The target is sporulation protein YabP from Eubacteriales.

Target sequence: MQNDTHTLILEARSSLRISGVKDIGSFSETKIILDTVMGELTVRGEELHVVGLDPDTGDFSMTGKVRSLLYSRFSSRENMIGRLFR

Starting minibinder sequence: MRVELTFPLGEPPEILVEFDPDSPRLNLARFGPDGAILARVSIDIHEDEVPRDLAALAQGPEAFARAVREYREREAAQ

Nothing here rests on a binding measurement: every structure and every effect is a prediction.

## Candidate 1: P13S+I15L+R40Q

P13S+I15L+R40Q was predicted to weaken binding, so the starting sequence remained the working design. The binder's loop residue Pro13 had rested against target Met38 and Tyr71, which serine only grazed. Leu15 kept isoleucine's backbone hydrogen bond and packing with target Tyr71. Gln40 still met target Phe85 but lacked arginine's hydrogen bond to the target's Leu84 backbone. Either the lost proline packing or the lost hydrogen bond could have mattered.

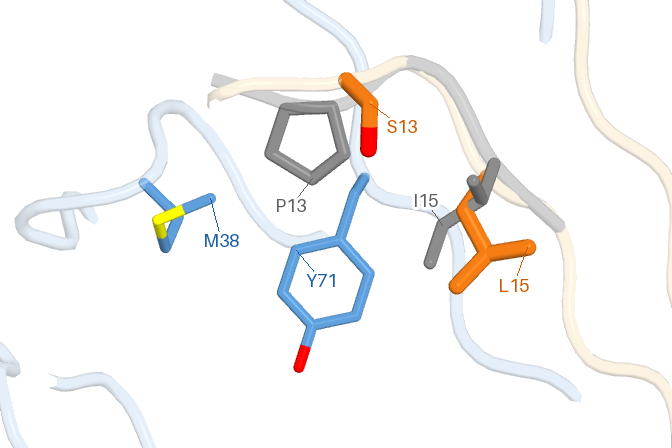
I15L and P13S near target Met38 and Tyr71, with old side chains in gray, new ones in orange and target residues in blue. In every panel, a dashed line is a polar contact in that particular model; the discussion ignores those that don't recur across predictions.

## Candidate 2: I15V+I37V+E47D

I15V+I37V+E47D was predicted to strengthen binding greatly and became the working design. On the binder's second strand, Val15 preserved the backbone pairing and packing with target Tyr71. Val37, in a loop, kept target Leu84 but let go of Met80, and position 47 had no lasting target contact with either side chain.

Elsewhere, binder Leu5 gained packing with target Leu8 and binder Asp20 formed a salt bridge with target Arg86, while contacts with target Arg13 and Leu69 dropped away. The smaller valines may have let the chains settle together better, but no single mutation could be credited.

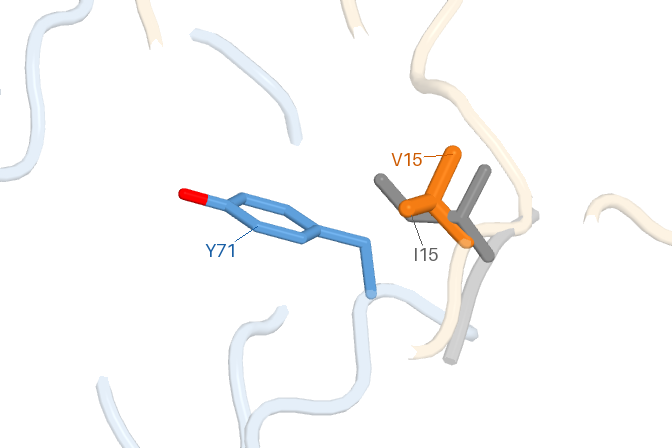
I15V beside target Tyr71.

## Candidate 3: L9R

L9R was predicted to impair binding and was dropped. Leu9, in the loop after the binder's first strand, had nestled against target Asp4, Thr5 and Met38. Arginine added a salt bridge to Asp4 but gave up Thr5 and Met38. An exposed ion pair competes with water, and this one apparently could not make up for removing a nonpolar side chain from that spot.

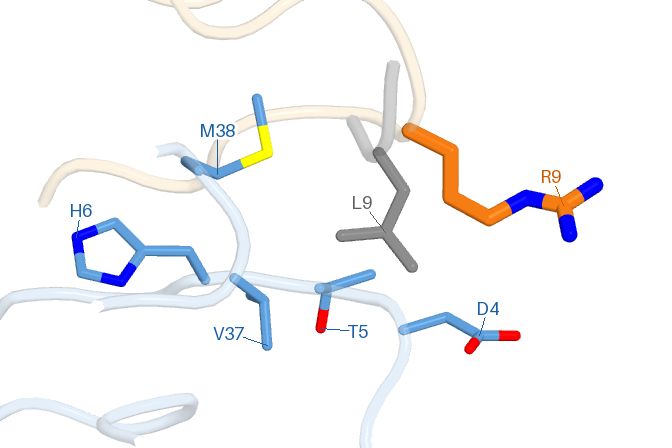
L9R with target Asp4, Thr5, His6, Val37 and Met38.

## Candidate 4: P51D

P51D was predicted to improve binding and was carried forward. Position 51 lies in the binder's first helix, where neither residue made lasting contact with the target. The only interface change was the loss of the salt bridge from binder Asp20 to target Arg86, so the contacts did not explain the gain. An effect on the binder's own helix was one possibility.

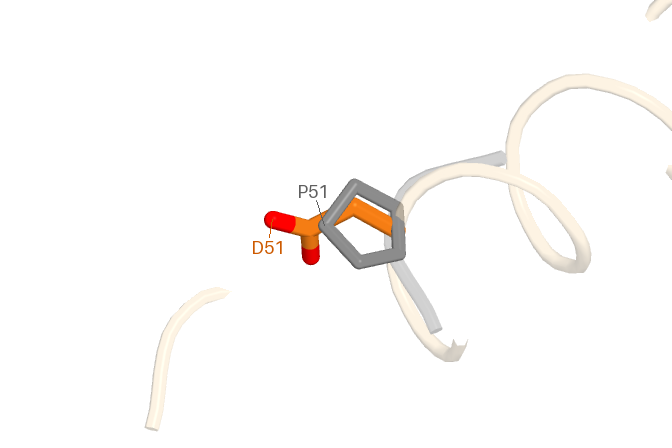
P51D, with no target residue near enough to be shown.

## Candidate 5: P12V+P13F+E14A

A large loss of binding was predicted for P12V+P13F+E14A, which was set aside. Binder Val12 kept proline's contact with target Met38 but not Gly39. Phe13 left target Met38 and Tyr71 and instead made a backbone hydrogen bond with Arg73. Ala14 still touched target Ser72, without glutamate's hydrogen bond to it or salt bridge to Arg77. Binder Phe31 and Gly32 also lost hold of Arg77. Prolines restrict the backbone, so replacing both may have reshaped the loop leading into the second strand.

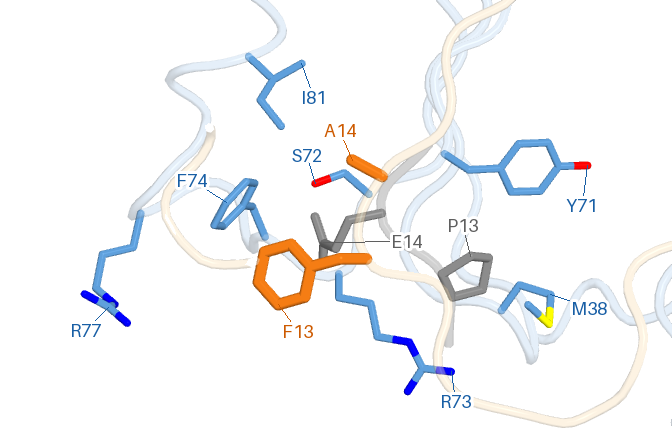
E14A and P13F among target Met38, Tyr71, Ser72, Arg73 and Arg77.

## Candidate 6: L28V

L28V was expected to hurt badly and was not kept. On the binder's third strand, both leucine and valine only brushed target Phe85. The changes came farther away: binder Leu5, Val15 and Pro21 lost packing with target Leu8, Tyr71 and Arg86, respectively, although binder Glu4 and Phe19 gained some. Leu28 may support the binder's own fold, with a shorter, branched replacement shifting the strands that face the target.

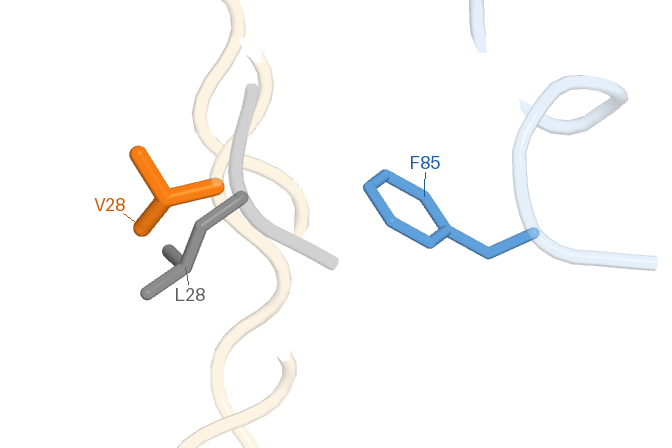
L28V near target Phe85.

## Candidate 7: E14I

E14I was predicted to leave binding about the same, and the working design stood. At the start of the binder's second strand, isoleucine lay against target Ser72 but could form neither the hydrogen bond to it nor the salt bridge to Arg77. Binder Pro13 and Phe31 also shed some packing. Glutamate's polar contacts thus looked dispensable, at least with a sizeable replacement, which made their loss an unlikely sole cause of candidate 5's result.

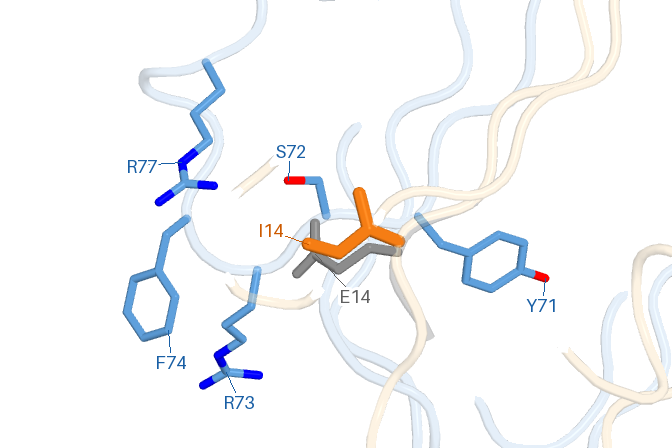
E14I with target Tyr71, Ser72, Arg73, Phe74 and Arg77.

## Candidate 8: V15I+E18M+R40E

V15I+E18M+R40E was predicted to diminish binding and was discarded. Binder Ile15 met target Tyr71 just as valine had. Met18 stayed against target Ser68 and traded glutamate's salt bridge with Arg86 for packing with Phe85. Glu40, on the fourth strand, kept target Phe85 but lost both the packing and the hydrogen bond with Leu84. Arginine can donate a hydrogen bond to a backbone carbonyl and glutamate cannot, a plausible cost, though the three mutations were not separated.

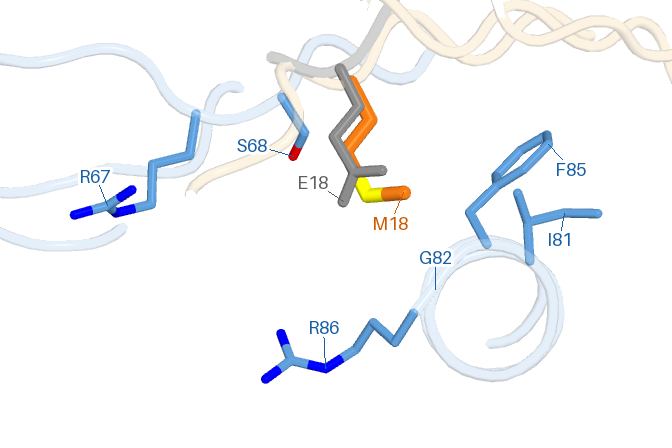
E18M with target Arg67, Ser68, Phe85 and Arg86.

## Candidate 9: V3L+L9M+P33A

Predicted binding was essentially unchanged by V3L+L9M+P33A, and it was not adopted. Binder Leu3 retained valine's backbone pairing and packing with target Leu10, and position 33 stayed at the fringe near target Arg77. Met9 kept only its packing with target Asp4, losing Thr5, Met38 and the backbone hydrogen bond to Asp4. Since this was tolerated, arginine's problem in candidate 3 may have been its charge more than the missing contacts, unless the other mutations compensated here.

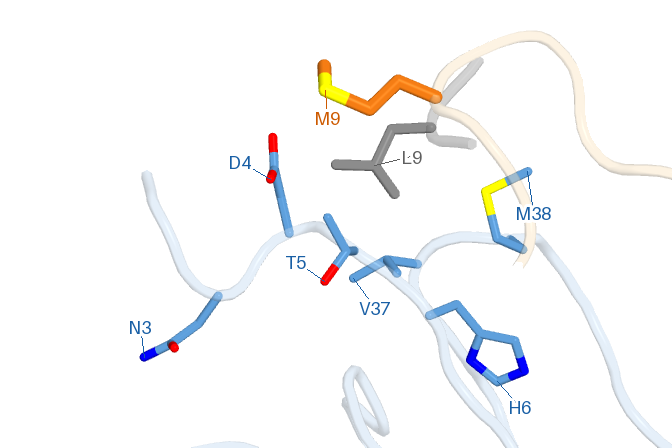
L9M beside target Asp4, Thr5 and Met38.

## Candidate 10: R2L+L9W+F31Q

R2L+L9W+F31Q was predicted to impair binding severely and was rejected. The binder could not be placed reliably on the target, so its new contacts were unknown. In the working design, Arg2 had lain along target Ile9 and formed a salt bridge with Glu11, while Phe31 had sat against target Arg77, Met80, Ile81 and Leu84. Removing that charge, putting bulky tryptophan at position 9 or setting polar glutamine on a greasy patch could each have contributed.

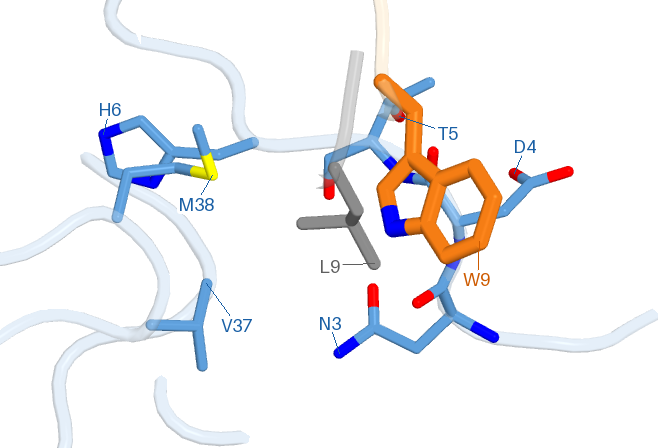
L9W laid onto the working design's pose, near target Asp4, Thr5 and Met38.

## Candidate 11: F31A

F31A alone was predicted to weaken binding sharply, so Phe31 stayed. From the binder's third strand, its ring had covered target Arg77, Met80, Ile81 and Leu84, whereas alanine reached only Ile81. Binder Glu14 and Glu18 also lost their salt bridges. The likeliest reading was that this helical part of the target needs a large hydrophobic partner, and that a methyl group left most of it uncovered.

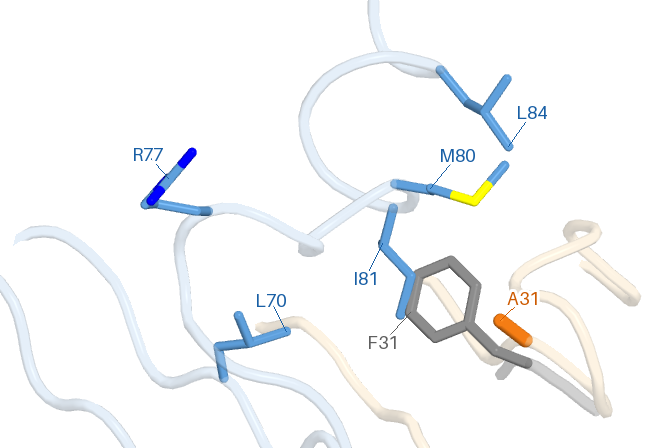
F31A with target Leu70, Arg77, Met80, Ile81 and Leu84.

## Candidate 12: A55R

A55R was expected neither to help nor to hurt, and it was not taken up. Neither alanine nor arginine made lasting target contact from this spot in the binder's first helix. Both side chains suit helices, and the added charge apparently had nothing on the target to act on.

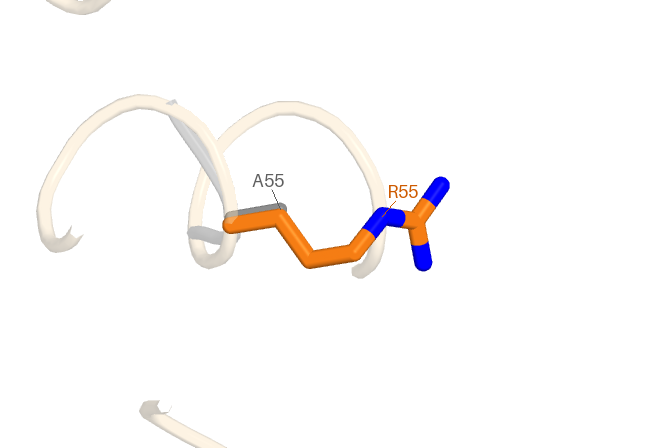
A55R, with no target residue close enough to draw.

## Candidate 13: R2Q+F7L+A29S

For R2Q+F7L+A29S, the prediction was greatly diminished binding, and the working design was retained. No dependable model of the complex emerged. The mutations removed the charge that binder Arg2 had paired with target Glu11, replaced the Phe7 ring that had touched target His6, Met38 and Tyr71, and added a hydroxyl where Ala29 had faced target Phe85. This candidate alone could not show which mattered.

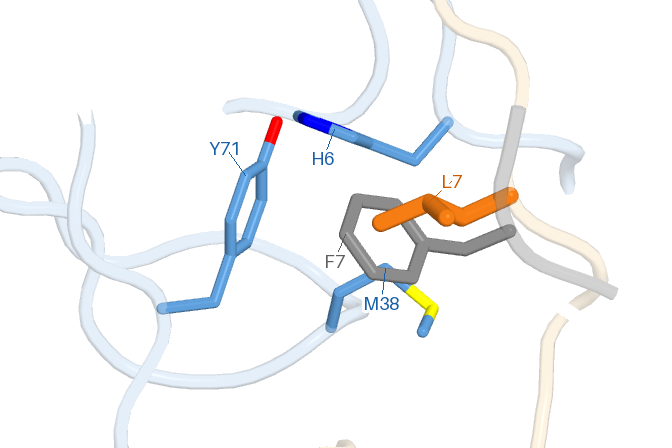
F7L near target His6, Met38 and Tyr71.

## Candidate 14: D53T

D53T made no appreciable difference to predicted binding and was left out. Like aspartate, threonine stayed clear of the target at this position in the binder's first helix. The hydrogen bond between binder Thr6 and target Thr7 disappeared without evident cost, suggesting that it contributed little.

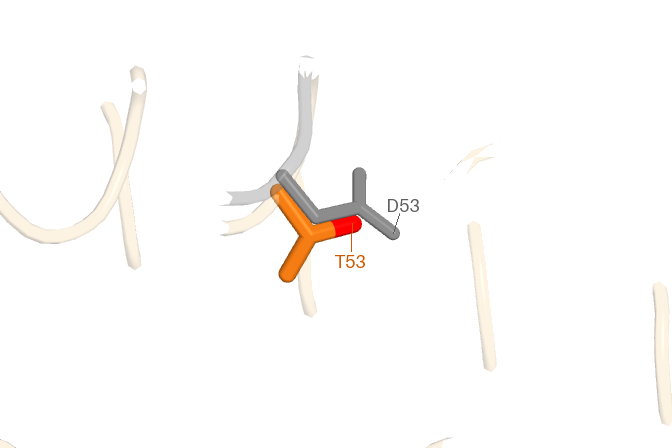
D53T, with no target residue within drawing range.

## Candidate 15: F7L

On its own, F7L was predicted to have little effect on binding, and Phe7 was kept. Leucine preserved the first strand's backbone hydrogen bond to target His6 and the packing with His6, Met38 and Tyr71. Binder Leu9 lost its backbone bond to target Asp4, and binder Pro13 slipped off Tyr71. An aromatic ring therefore seemed unnecessary at position 7, which pointed to R2Q, A29S or a combined effect in candidate 13.

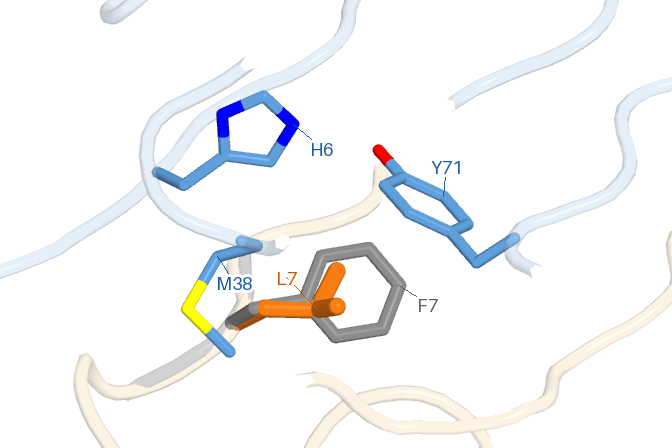
F7L with target His6, Met38 and Tyr71.

## Candidate 16: E4R+P8N+F19M

E4R+P8N+F19M was expected to hurt binding and was passed over. Binder Arg4 added target Thr7 to its contact with Ile9, and Asn8 stayed peripheral. Met19 reproduced phenylalanine's packing with target Leu10, Arg13, Val66 and Arg67, along with the backbone bond to Arg67. Nearby, binder Asp20 gained a salt bridge to Arg67, while binder Glu18 lost target Ser68 and Arg86. These exchanges gave no clear explanation, though swapping two rigid side chains for flexible ones may have carried a cost.

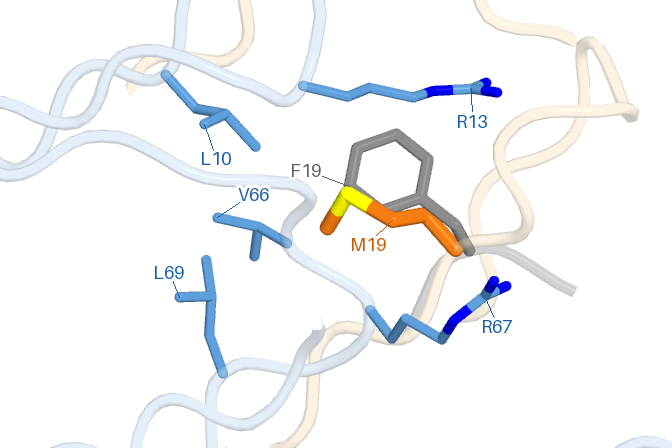
F19M among target Leu10, Arg13, Val66, Arg67 and Leu69.

## Candidate 17: F7Y+L9I+L16K

F7Y+L9I+L16K was predicted to weaken binding drastically and went no further. The binder's position on the target was too uncertain to assign contacts. Leu16, on the binder's second strand, had lain against target Leu70 and Ile81, and burying a lysine charge there would probably be costly. The added hydroxyl at position 7 and altered branching at position 9, both near target Met38, could also have played a part.

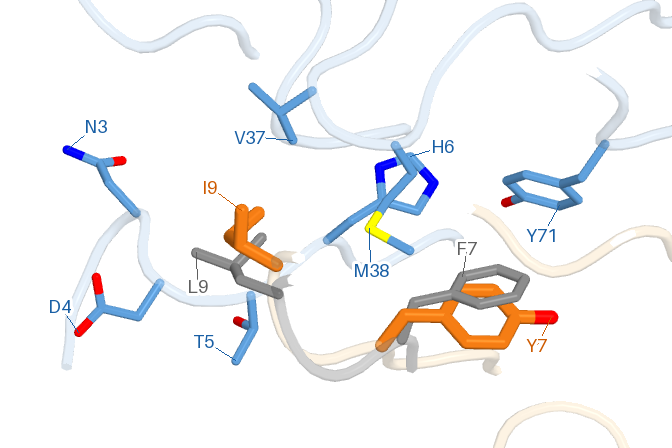
L9I and F7Y with target Asp4, Thr5, His6, Met38 and Tyr71.

## Candidate 18: F7S+F31V+R40A

Binding was predicted to be heavily impaired by F7S+F31V+R40A, which was also rejected. There was again no trustworthy arrangement of the two chains. Each mutation shrank a binder side chain that had covered nonpolar target surface: Phe7 at Met38 and Tyr71, Phe31 at Met80, Ile81 and Leu84, and Arg40 at Leu84 and Phe85. The result agreed with F31A, without showing each mutation's share.

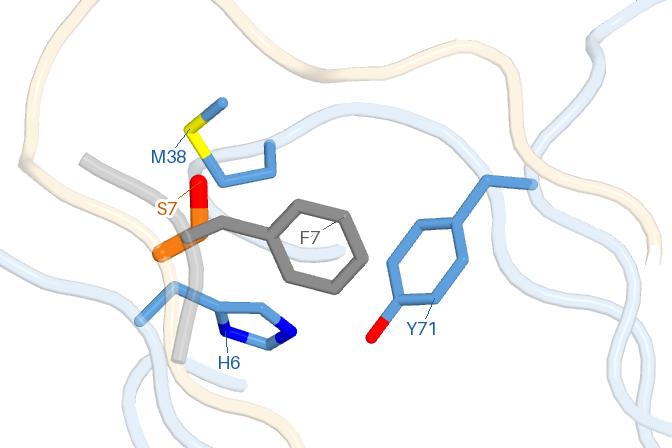
F7S laid onto the working design's pose, beside target His6, Met38 and Tyr71.

## Candidate 19: N27F

N27F was predicted to diminish binding, so Asn27 remained. On the binder's third strand, phenylalanine touched target Phe85 as asparagine had, without reaching any new partner. Binder Glu14 gained a hydrogen bond to the target's Arg73 backbone, and binder Leu9 lost its bond to target Asp4, a loss tolerated in other candidates. The contacts did not account for the decline, but pairing two aromatic rings evidently brought no net benefit.

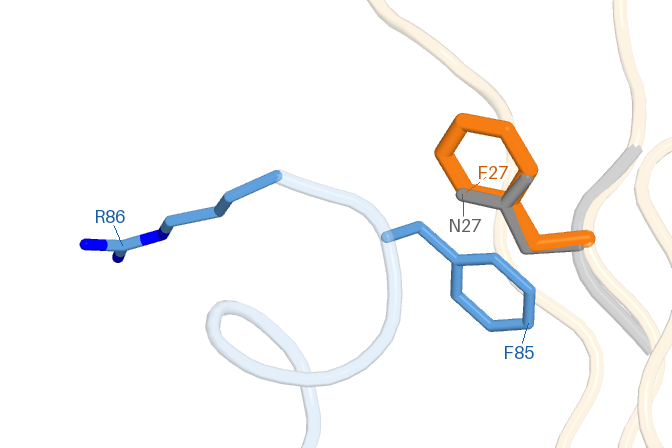
N27F near target Phe85 and Arg86.

## What the predictions favor

The best design overall was candidate 4, carrying I15V+I37V+E47D+P51D. It had a confidently modelled interface and was predicted to bind far more strongly than the starting design.

Final sequence: MRVELTFPLGEPPEVLVEFDPDSPRLNLARFGPDGAVLARVSIDIHDDEVDRDLAALAQGPEAFARAVREYREREAAQ

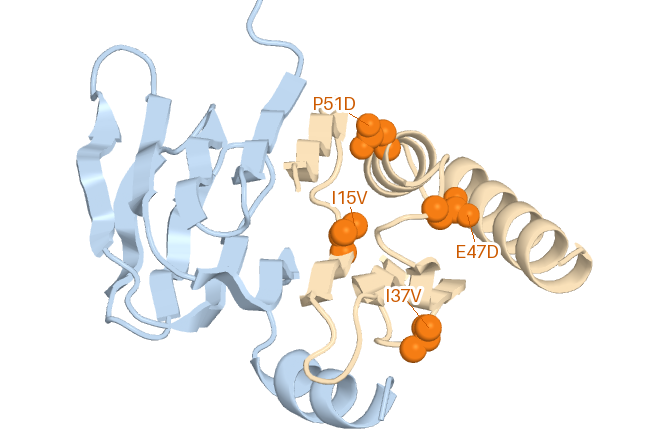
The whole final complex, with the target in pale blue, the binder in pale orange and side chains that differ from the start as orange spheres.

The predictions favored a binder that paired its backbone with two target strands. Binder positions 3, 5 and 7 bonded to target Leu10, Leu8 and His6, and positions 15, 17 and 19 to target Tyr71, Leu69 and Arg67. Valine at 15 and 37 and aspartate at 47 were favored as a set, and aspartate at 51 helped for reasons the interface did not reveal.

Among side chains, the clearest need was a large hydrophobic residue at binder position 31, against target Met80, Ile81 and Leu84. Leu28 was also strongly preferred to valine, despite scarcely meeting the target. Position 7 accepted phenylalanine or leucine, position 9 suited leucine or perhaps methionine, and position 14 did not need a charge. Binder Arg2, Pro12, Pro13, Leu16, Glu18, Phe19, Ala29 and Arg40 looked worth keeping, although they were changed only in combinations.

The predictions argued against shrinking binder Phe31 or Leu28, placing arginine at 9 or phenylalanine at 27, and adding salt bridges at the expense of nonpolar side chains that already fit the target.